# Shaping an antibody Fv against HypA

The target is the hydrogenase maturation nickel metallochaperone HypA from Atribacterota, possibly a single domain of it.

Target sequence (residues written without a prefix): MHELRLVREVFEDLLRRGEAEGLQRITRVYLRMGDFTEIDPEVLRYFFTEESRGTILEGAELVIEHSPLRELRLLSFEGE

Starting Fv (heavy chain H:, light chain L:, each numbered sequentially): VH: EVQLQQSGAELVKPGASVKLSCTASGFNVKNLVLHWVKQRPEQGLEWIGRIAFRNGKTKYDPKFQGKATITADTSSNTAYLQLSSLTSEDTAVYYCARLFLLNYWGQGTTLTVSS VL: DIVLTQSQKFMSTSVGDRVSVTCKASQNVKKYLAWYQQKPGQSPKALIYSPNLYDSGVPDRFTGSGSGTDFTLTISNVQSEDLAEYFCQQLYSEPYTFGGGTKLEIK

Predicted starting complex, target first:
């Protein structure tokens, strides 16, 4: 029920790591999301997209892979 | 974590201009997008607009175009809300905030426009 | 502009009760609606984004429901610390408008 903390941690980690790598933008983000997280992928994509406007994440493609566990995890990201 | 510290209360006369500030800490501001929100007891909360520190781009509610000007200074980690041609309708508490998933609000700045 | 109507301007209840705060949008906002709590003298604090995204530290007694145009914030087992004004905000389209608020008093 309190899945927002996990989403925030992923987003903050992306921004922090993208900055540390000196990227001008992040183009693709790979996430693993559990079937039982109660997060609607459509809602996640929407808020991620809106939160990303004006940041190095703007326009990034969000690739979500399935997990049988209750988790939301950043796997990797690509940028330039 | 991100903290948003707003400037202190302002008492100003009608017709003047005022510039309110919002300073971010605990975050690299290049990826910060700040929103400004006006709150009046009878009118509730009104979204004014937003600014991205990365490129200075803004978006406003049309109701506030001509009244509000949002700017940002990346070197000081500070965003500003300038309000012009002040009237009693501008008396309010003004908040800077991150919206959406990284939601966090500053403490608010009370602006009083009085003769 | 999308208008959000909170028809309940004021509600009074007792500790342990269940209350529902409603918010109606003038057009379909899908699930992109947030609920805020504002205690006297404080800034707004986000509670819920869409039915299934709860902010950190929000007690389980707070639940959100709805989609499209009709949304409800339900507080079960109301506690004295829930005394606040509650606002909805649509996050579907700029300008991101707010409901007029519902003041909840606890006896």
């Amino acid at each position: 029920m309190h899945e927002l903390r996990l989403v925030r941690e992923v987003f903050e980690d992306l921004l922090r790591r993208g900055e540390a790598e000196g990227l001008q933008r992040i183009t693709r983000v790979y996430l693993r999301m559990g079937d039982f997280t109660e997060i609607d992928p459509e809602v996640l994509r929407y808020f991620f997209t809106e939160e990303s406007r004006g940041t190095i994440l703007e326009g990034a493609e969000l690739v979500i892979e399935h997990s049988p566990l209750r988790e939301l995890r950043l796997l990797s990201f690509e940028g330039e | 974590e991100v903290q948003l510290q707003q400037s202190g209360a302002e008492l100003v006369k009608p017709g003047a201009s005022v510039k309110l500030s919002c300073t971010a800490s605990g975050f690299n501001v290049k990826n910060l997008v700040l929103h400004w929100v006006k709150q009046r007891p009878e009118q509730g909360l009104e979204w004014i607009g937003r600014i991205a520190f990365r490129n200075g781009k803004t978006k406003y509610d049309p109701k506030f175009q001509g009244k509000a000007t949002i700017t940002a200074d990346t070197s000081s980690n500070t965003a500003y809300l300038q309000l012009s041609s002040l009237t009693s309708e501008d008396t309010a508490v003004y908040y800077c905030a991150r919206l959406f998933l990284l939601n966090y609000w500053g403490q608010g700045t009370t602006l009083t426009v009085s003769s | 502009d999308i208008v959000l109507t909170q028809s309940q301007k004021f509600m009074s209840t007792s500790v342990g009760d269940r209350v529902s705060v409603t918010c109606k949008a003038s057009q379909n906002v899908k699930k992109y609606l947030a609920w805020y709590q504002q205690k006297p003298g404080q800034s707004p604090k986000a509670l819920i984004y869409s039915p299934n995204l709860y902010d950190s530290g929000v007690p389980d007694r707070f639940t959100g429901s709805g989609s499209g145009t009709d949304f409800t914030l339900t507080i079960s087992n109301v506690q004295s610390e829930d005394l606040a004004e509650y606002f909805c905000q649509q996050l579907y389209s700029e300008p991101y408008t707010f409901g007029g608020g519902t003041k909840l008093e606890i006896k």

All structures and binding effects here are computed, and none is measured.

## The heavy-chain loops and their light-chain neighbors

Q: In trial 1, what does H:N31Q do in CDR-H1?

A: The predicted effect is positive, and this design becomes the current lead. The longer amide still rests against target L15 and I56 and hydrogen-bonds to the I56 backbone, but gives up T55 and a hydrogen bond to E19. These contacts do not explain the gain.

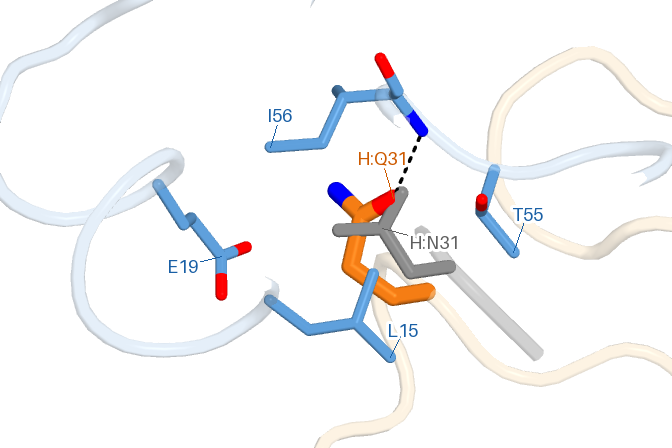
H:N31Q beside L15, E19, T55 and I56, with the old side chain gray, the new one orange and target residues blue. Here and below, any dashes link polar atoms that lie close in one sampled model; a bond that most other predictions lack is treated as absent in the text.

Q: How does H:R98D + L:S50Y + L:L91G + L:E94D fare in trial 2?

A: It is computed to be strongly unfavorable, with no reliable binding arrangement, so the lead stays. H:R98 formed a salt bridge with E12, which aspartate would probably repel. The other swaps add bulk near V43, strip a side chain from F47 and shorten the acid paired with R53. Any could contribute.

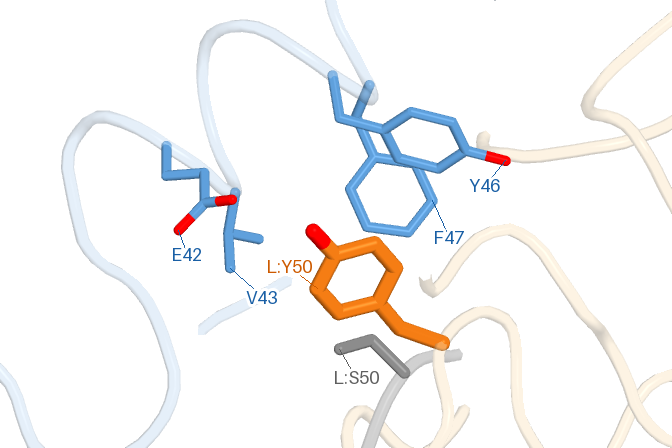
L:S50Y near target E42, V43, Y46 and F47.

Q: Trial 3 tries H:R54H in CDR-H2. What follows?

A: The predicted effect is negative, and the swap is dropped. Arginine lay along T55 and I56 and hydrogen-bonded to the Q24 backbone. Histidine only grazes G54 and I56, apparently lacking the reach.

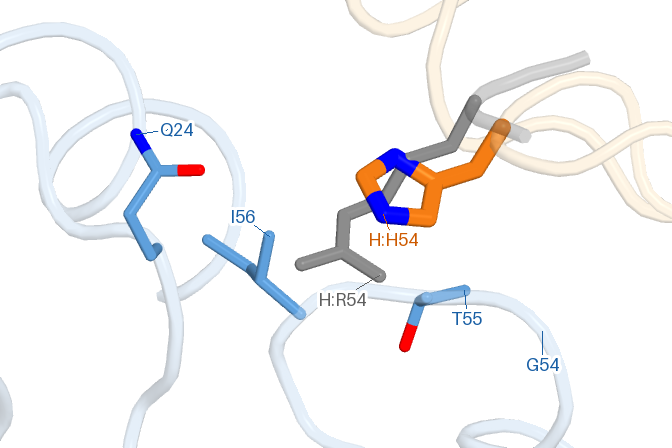
H:R54H with target Q24, G54, T55 and I56.

Q: What comes of H:N28S + H:Q31N + H:L101P + H:L102F in trial 4?

A: The set is computed to be very unfavorable and is discarded, its placement uncertain. In the current lead, H:N28 hydrogen-bonds to E19, while the CDR-H3 leucines cover L4, F11 and F47 and both bond to E51 through their backbones. Proline cannot donate a backbone hydrogen bond, making it a suspect.

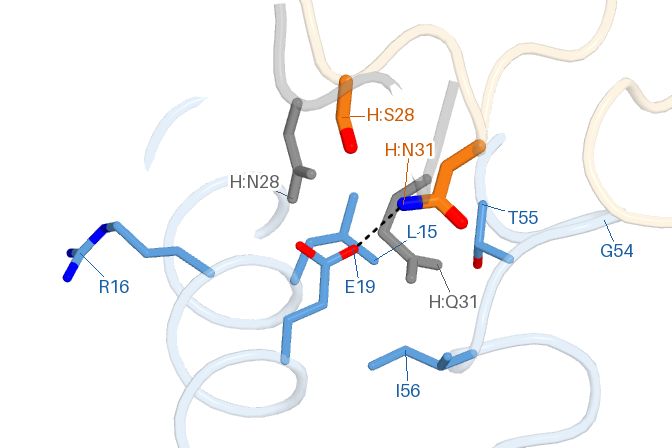
H:Q31N and H:N28S among target L15, R16, E19, G54, T55 and I56.

Q: And H:K30T + H:Q31N + H:L102D + L:D55E, in trial 5?

A: A large negative effect is predicted, without a trustworthy structure, and nothing is kept. Aspartate at H:102 would put a negative charge beside oily F11 and acidic E51, a plausible cost. The set also alters the residues touching E19 and I56 and the salt-bridge partner of R8.

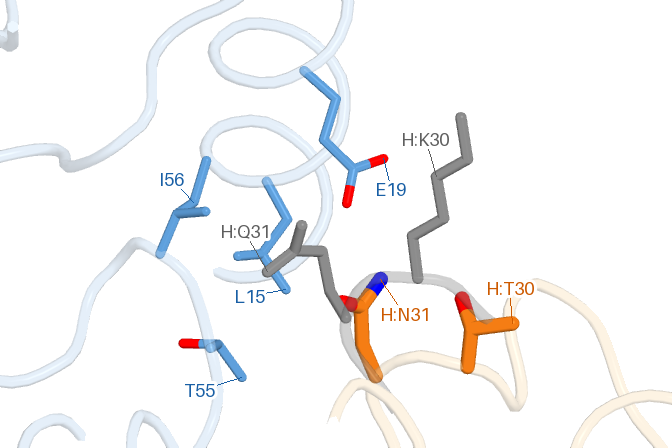
H:Q31N and H:K30T near target L15, E19, T55 and I56.

Q: Where does H:L99N + L:Y32H + L:S50E take the design in trial 6?

A: The predicted effect is strongly negative, leaving the lead unchanged. L:Y32 spanned V43, Y46 and F47, whereas histidine holds only Y46, and L:E50 brings charge to this nonpolar patch. H:N99 settles against E51, but H:L102 loses its grip there. Poorer hydrophobic coverage may be part of the cost.

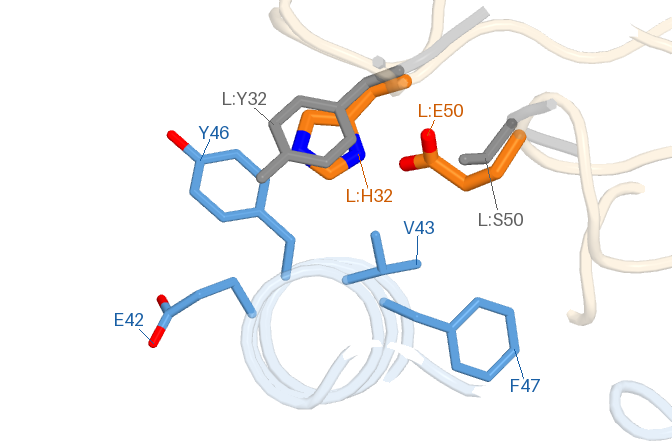
L:Y32H and L:S50E facing target E42, V43, Y46 and F47.

## CDR-H3 and the target's helices

Q: What is the outcome of trial 7, H:L102K + L:Y32W + L:Y54G + L:Y96N?

A: It is computed to be unfavorable and is set aside. Lysine at H:102 loses R8 and F11 and merely brushes E12 and E51, so a complementary charge seems a poor replacement for nonpolar contact. L:W32 trades F47 for E42, L:N96 loses the hydrogen bond to E50, and L:54 remains peripheral.

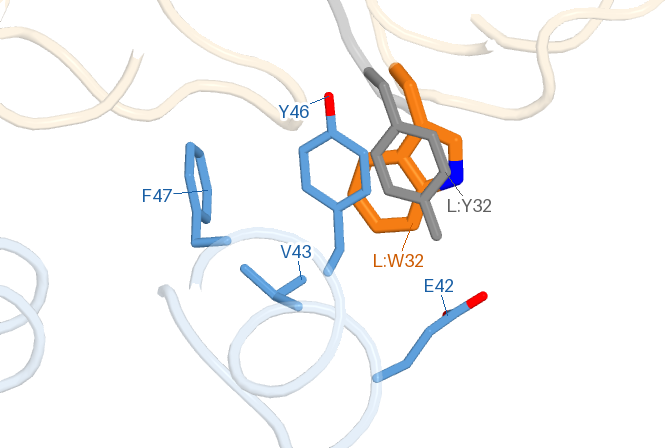
L:Y32W against target E42, V43, Y46 and F47.

Q: Trial 8 combines H:L101W + H:L102V + L:S56W. What happens?

A: The predicted effect is negative, so the current lead stands. H:W101 reaches further, adding contacts that include V7, L44 and F48, while L:W56 skims M1 and H2. However, H:V102 leaves R8 and F11, and both CDR-H3 positions lose their backbone bonds to E51. Those losses may outweigh the extra burial.

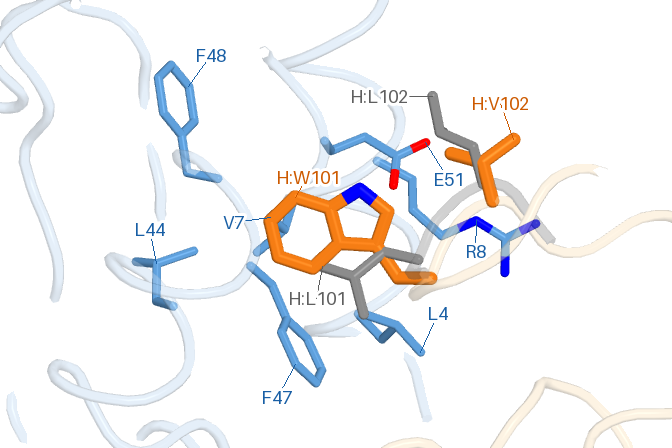
H:L101W and H:L102V with target L4, V7, R8, L44, F47, F48 and E51.

Q: What does H:L102F do alone, in trial 9?

A: The predicted effect is about neutral, and the lead is unchanged. The ring keeps R8, F11 and E51 and adds E12, but the backbone bond to E51 disappears. H:R98 switches its salt bridge from E12 to E51. Gains and losses seem to cancel.

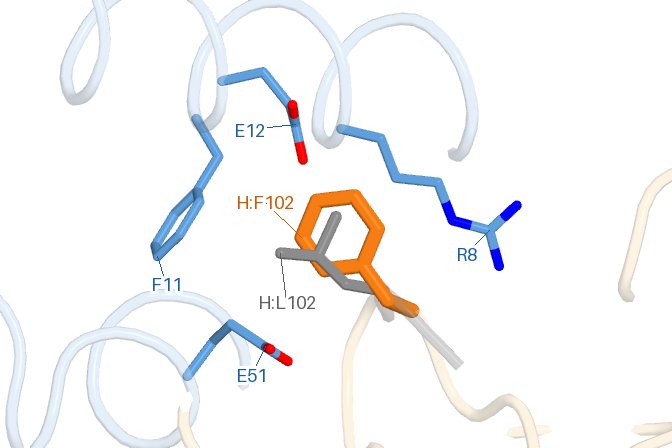
H:L102F beside target R8, F11, E12 and E51.

Q: How does trial 10, H:L102F + L:N52T + L:S56I, compare?

A: This combination is computed to be favorable and becomes the current lead. H:F102 makes the same contacts as in trial 9. In CDR-L2, L:T52 turns a glancing contact into a hydrogen bond with the E38 backbone, and L:I56 leans on H2 and R5, where serine had no lasting partner. Since H:L102F alone was neutral, the light-chain pair probably matters, though its members cannot be separated.

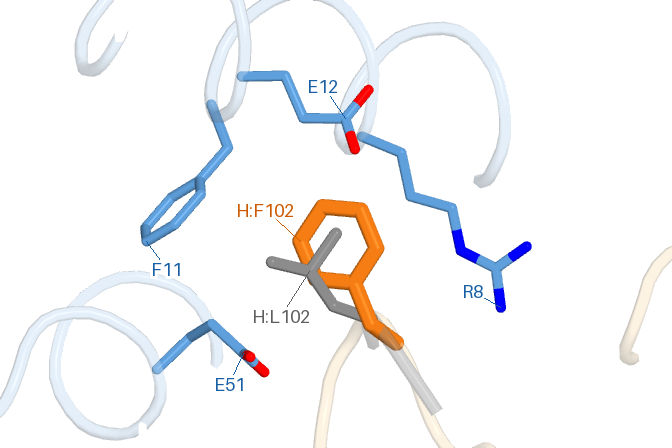
H:L102F surrounded by target R8, F11, E12 and E51.

Q: In trial 11, what results from H:L101Y + L:Y49D + L:E94W + L:Y96R?

A: The predicted effect is heavily negative, with no dependable binding position, and the set is dropped. Framework residue L:Y49 covered L4 and F47, a surface likely to suit aspartate poorly. Tyrosine at H:101 might crowd V7 and F47, while the CDR-L3 swaps replace the partners of R53 and E50.

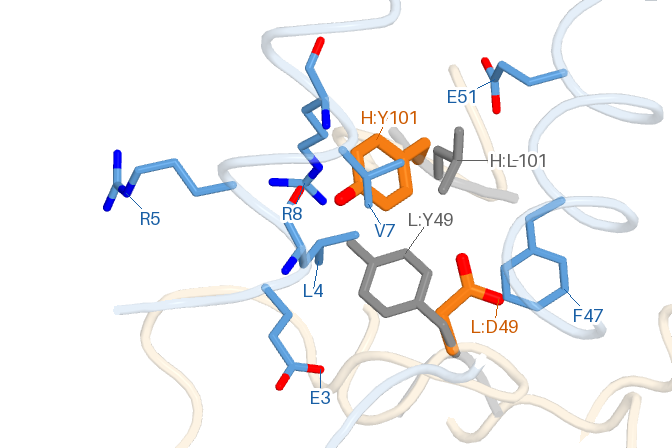
H:L101Y and L:Y49D overlaid on the earlier pose, with target E3, L4, R5, V7, R8, F47 and E51.

## The light chain around target F47

Q: What about H:N103K + L:Y49L + L:E94K + L:Y96F in trial 12?

A: The predicted effect is positive, and all are carried into the current lead. L:L49 keeps L4 and F47 without tyrosine's hydrogen bond to R8, and H:103 still only skims R8. L:K94 and L:F96 give up the polar links to R53 and E50, which therefore look dispensable here. Elsewhere, H:F102 gains a backbone bond to E51, L:L91 returns to F47, and H:R50 no longer sits close to the like-charged R53. These indirect shifts may explain the gain.

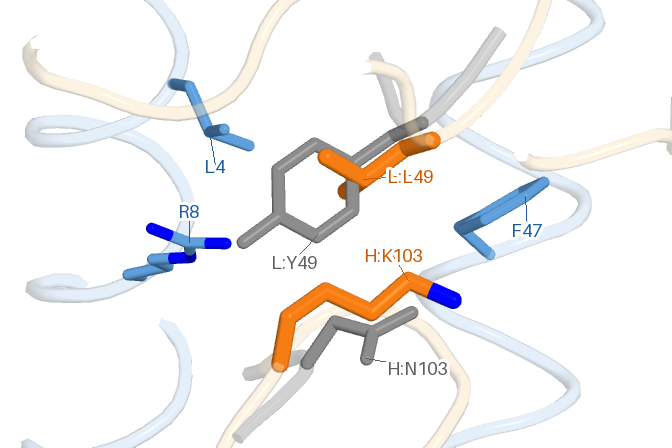
L:Y49L and H:N103K near target L4, R8 and F47.

Q: Trial 13 makes L:Y32W + L:Y54K + L:D55L + L:I56V. With what effect?

A: It is computed to be highly unfavorable, and the lead stays. L:D55L removes the salt bridge to R8, a likely cost. L:V56 loosens the contact with R5, and L:K54 finds no steady partner. L:W32 keeps tyrosine's contacts and adds E42, but across the interface H:N28 loses its backbone-directed bonds to E12 and R16.

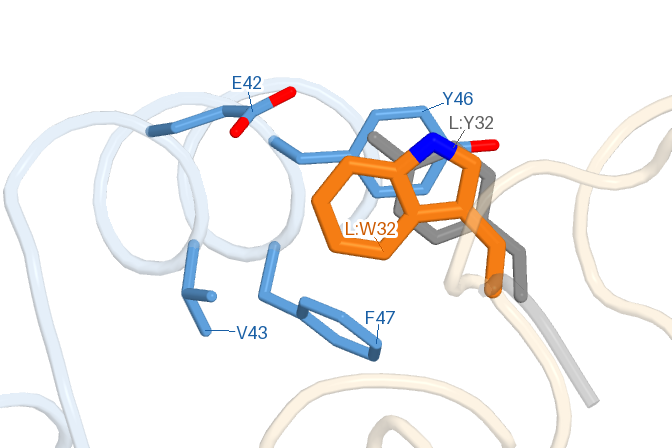
L:Y32W alongside target E42, V43, Y46 and F47.

Q: What does trial 14 show for H:V33A + H:F100H + L:L49S?

A: A strongly negative effect is predicted, the complex cannot be placed with confidence, and the swaps are discarded. H:V33 rested on G54, H:F100 on E50 and E51, and L:L49 on L4 and F47. Each replacement is smaller or more polar, so together they probably erode the close fit.

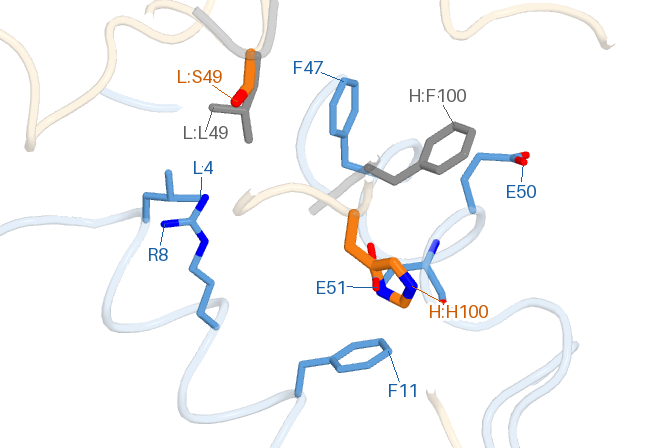
H:F100H and L:L49S overlaid on the earlier pose, with target L4, R8, F11, F47, E50 and E51.

Q: How is H:F27L + L:I56S + L:L91I received in trial 15?

A: It is computed to be roughly neutral and is not adopted. H:27 hardly reaches E12 in either form, and L:I91 preserves both the F47 contact and the backbone bond to Y46. L:S56 lets go of R5, suggesting that contact is not essential.

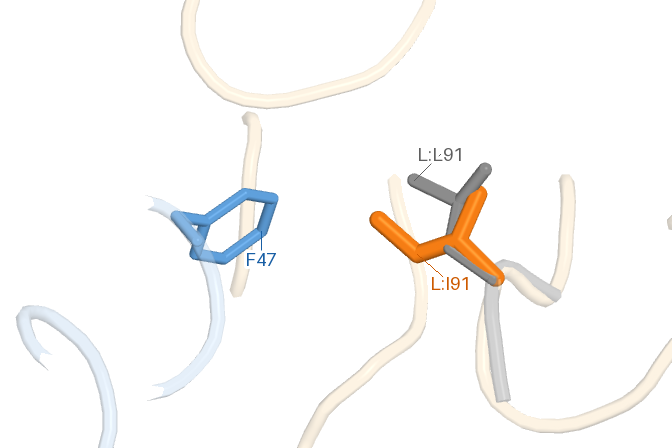
L:L91I next to target F47.

## The heavy chain along the helices and the G54–I56 loop

Q: What happens with H:N28M + H:R54W + L:L53V in trial 16?

A: The predicted effect is negative, so the current lead holds. H:M28 still touches L15 and R16 but lacks asparagine's hydrogen bonds to E12 and R16. H:W54 lies against Q24, T55 and I56 without bonding to the Q24 backbone, and L:V53 keeps I39 but loses L4. Bulk seems not to replace these hydrogen bonds.

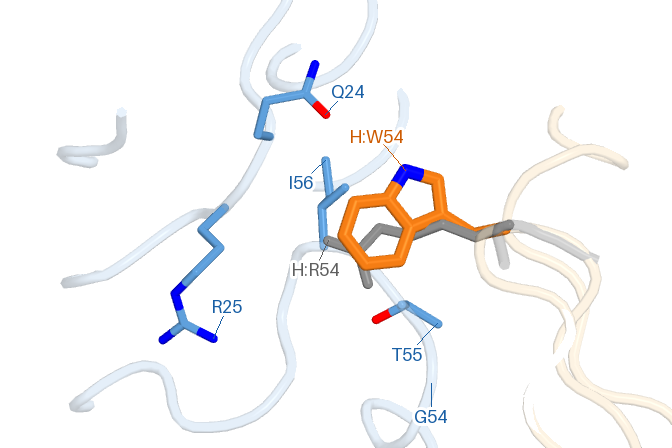
H:R54W with target Q24, R25, G54, T55 and I56.

Q: In trial 17, how does H:N28Y + H:L101P + L:L91Q turn out?

A: The set is computed to be very unfavorable and is dropped. H:Y28 touches only R16, with no hydrogen bonds, while L:Q91 retains leucine's contacts. H:P101 keeps a backbone bond to R8 and meets L4, but abandons V7, F11, F47 and E51.

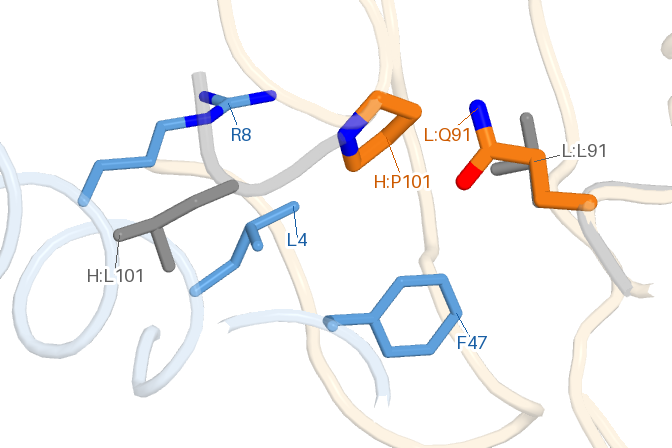
H:L101P and L:L91Q with target L4, R8 and F47, the old binder overlaid on the new pose.

Q: What does H:L101P do by itself in trial 18?

A: The predicted effect is strongly negative, and the lead stays. The same contacts vanish, including the backbone bond to E51, although H:F100 picks one up. Proline's short ring and missing backbone NH offer a likely reason. This swap could by itself account for much of the loss in trials 4 and 17.

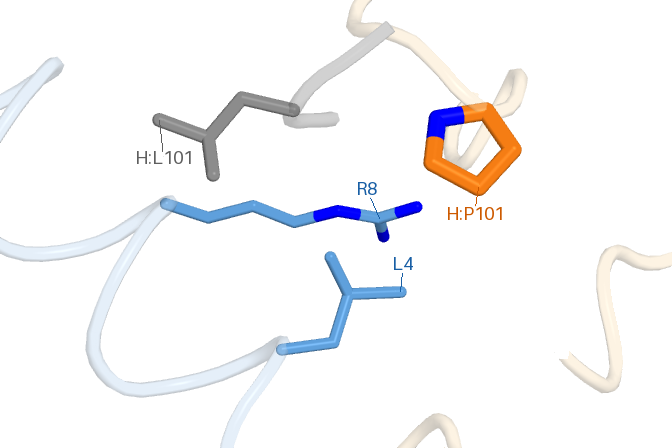
H:L101P near target L4 and R8, the old binder overlaid on the new pose.

## What the predictions favor

The best design comes from trial 12 and carries H:N31Q + H:L102F + H:N103K + L:Y49L + L:N52T + L:S56I + L:E94K + L:Y96F. Its modelled interface is confident, and its predicted binding is far better than at the start.

Final sequence: VH: EVQLQQSGAELVKPGASVKLSCTASGFNVKQLVLHWVKQRPEQGLEWIGRIAFRNGKTKYDPKFQGKATITADTSSNTAYLQLSSLTSEDTAVYYCARLFLFKYWGQGTTLTVSS VL: DIVLTQSQKFMSTSVGDRVSVTCKASQNVKKYLAWYQQKPGQSPKALILSPTLYDIGVPDRFTGSGSGTDFTLTISNVQSEDLAEYFCQQLYSKPFTFGGGTKLEIK

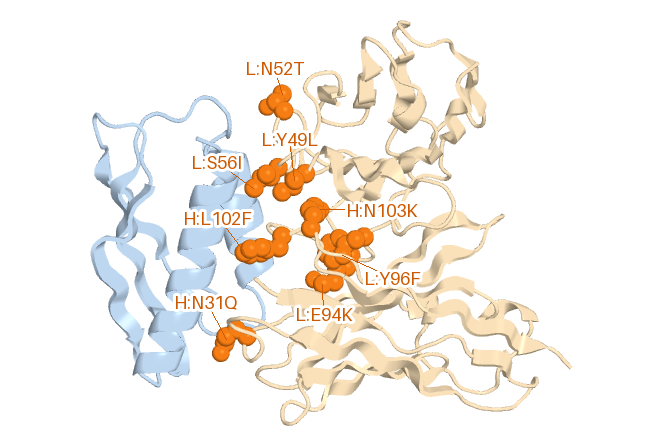
The whole final complex, target pale blue and binder pale orange, with side chains that differ from the start as orange spheres.

The predictions favor nonpolar cover for the target's helical face around L4, V7, F11 and F47. That means leucine at H:101, leucine or phenylalanine at H:102, and a hydrophobic residue at L:49, with the CDR-H3 backbone free to bond to R8 and E51. L:Y32 covers V43, Y46 and F47, and leucine or isoleucine fits at L:91.

Around that core, they favor polar groups of suitable reach: H:Q31 for the I56 backbone, H:R54 for the Q24 backbone, H:N28 for E12 and R16, H:R98 for E12 and E51, and L:D55 for R8. Support is most direct at H:31, H:54, H:101 and H:102, which were each swapped alone.

The clearest things to avoid are proline at H:101 and histidine at H:54. The combined swaps also argue against charge at H:102, small polar residues at L:49, and trading hydrogen bonds for bulk.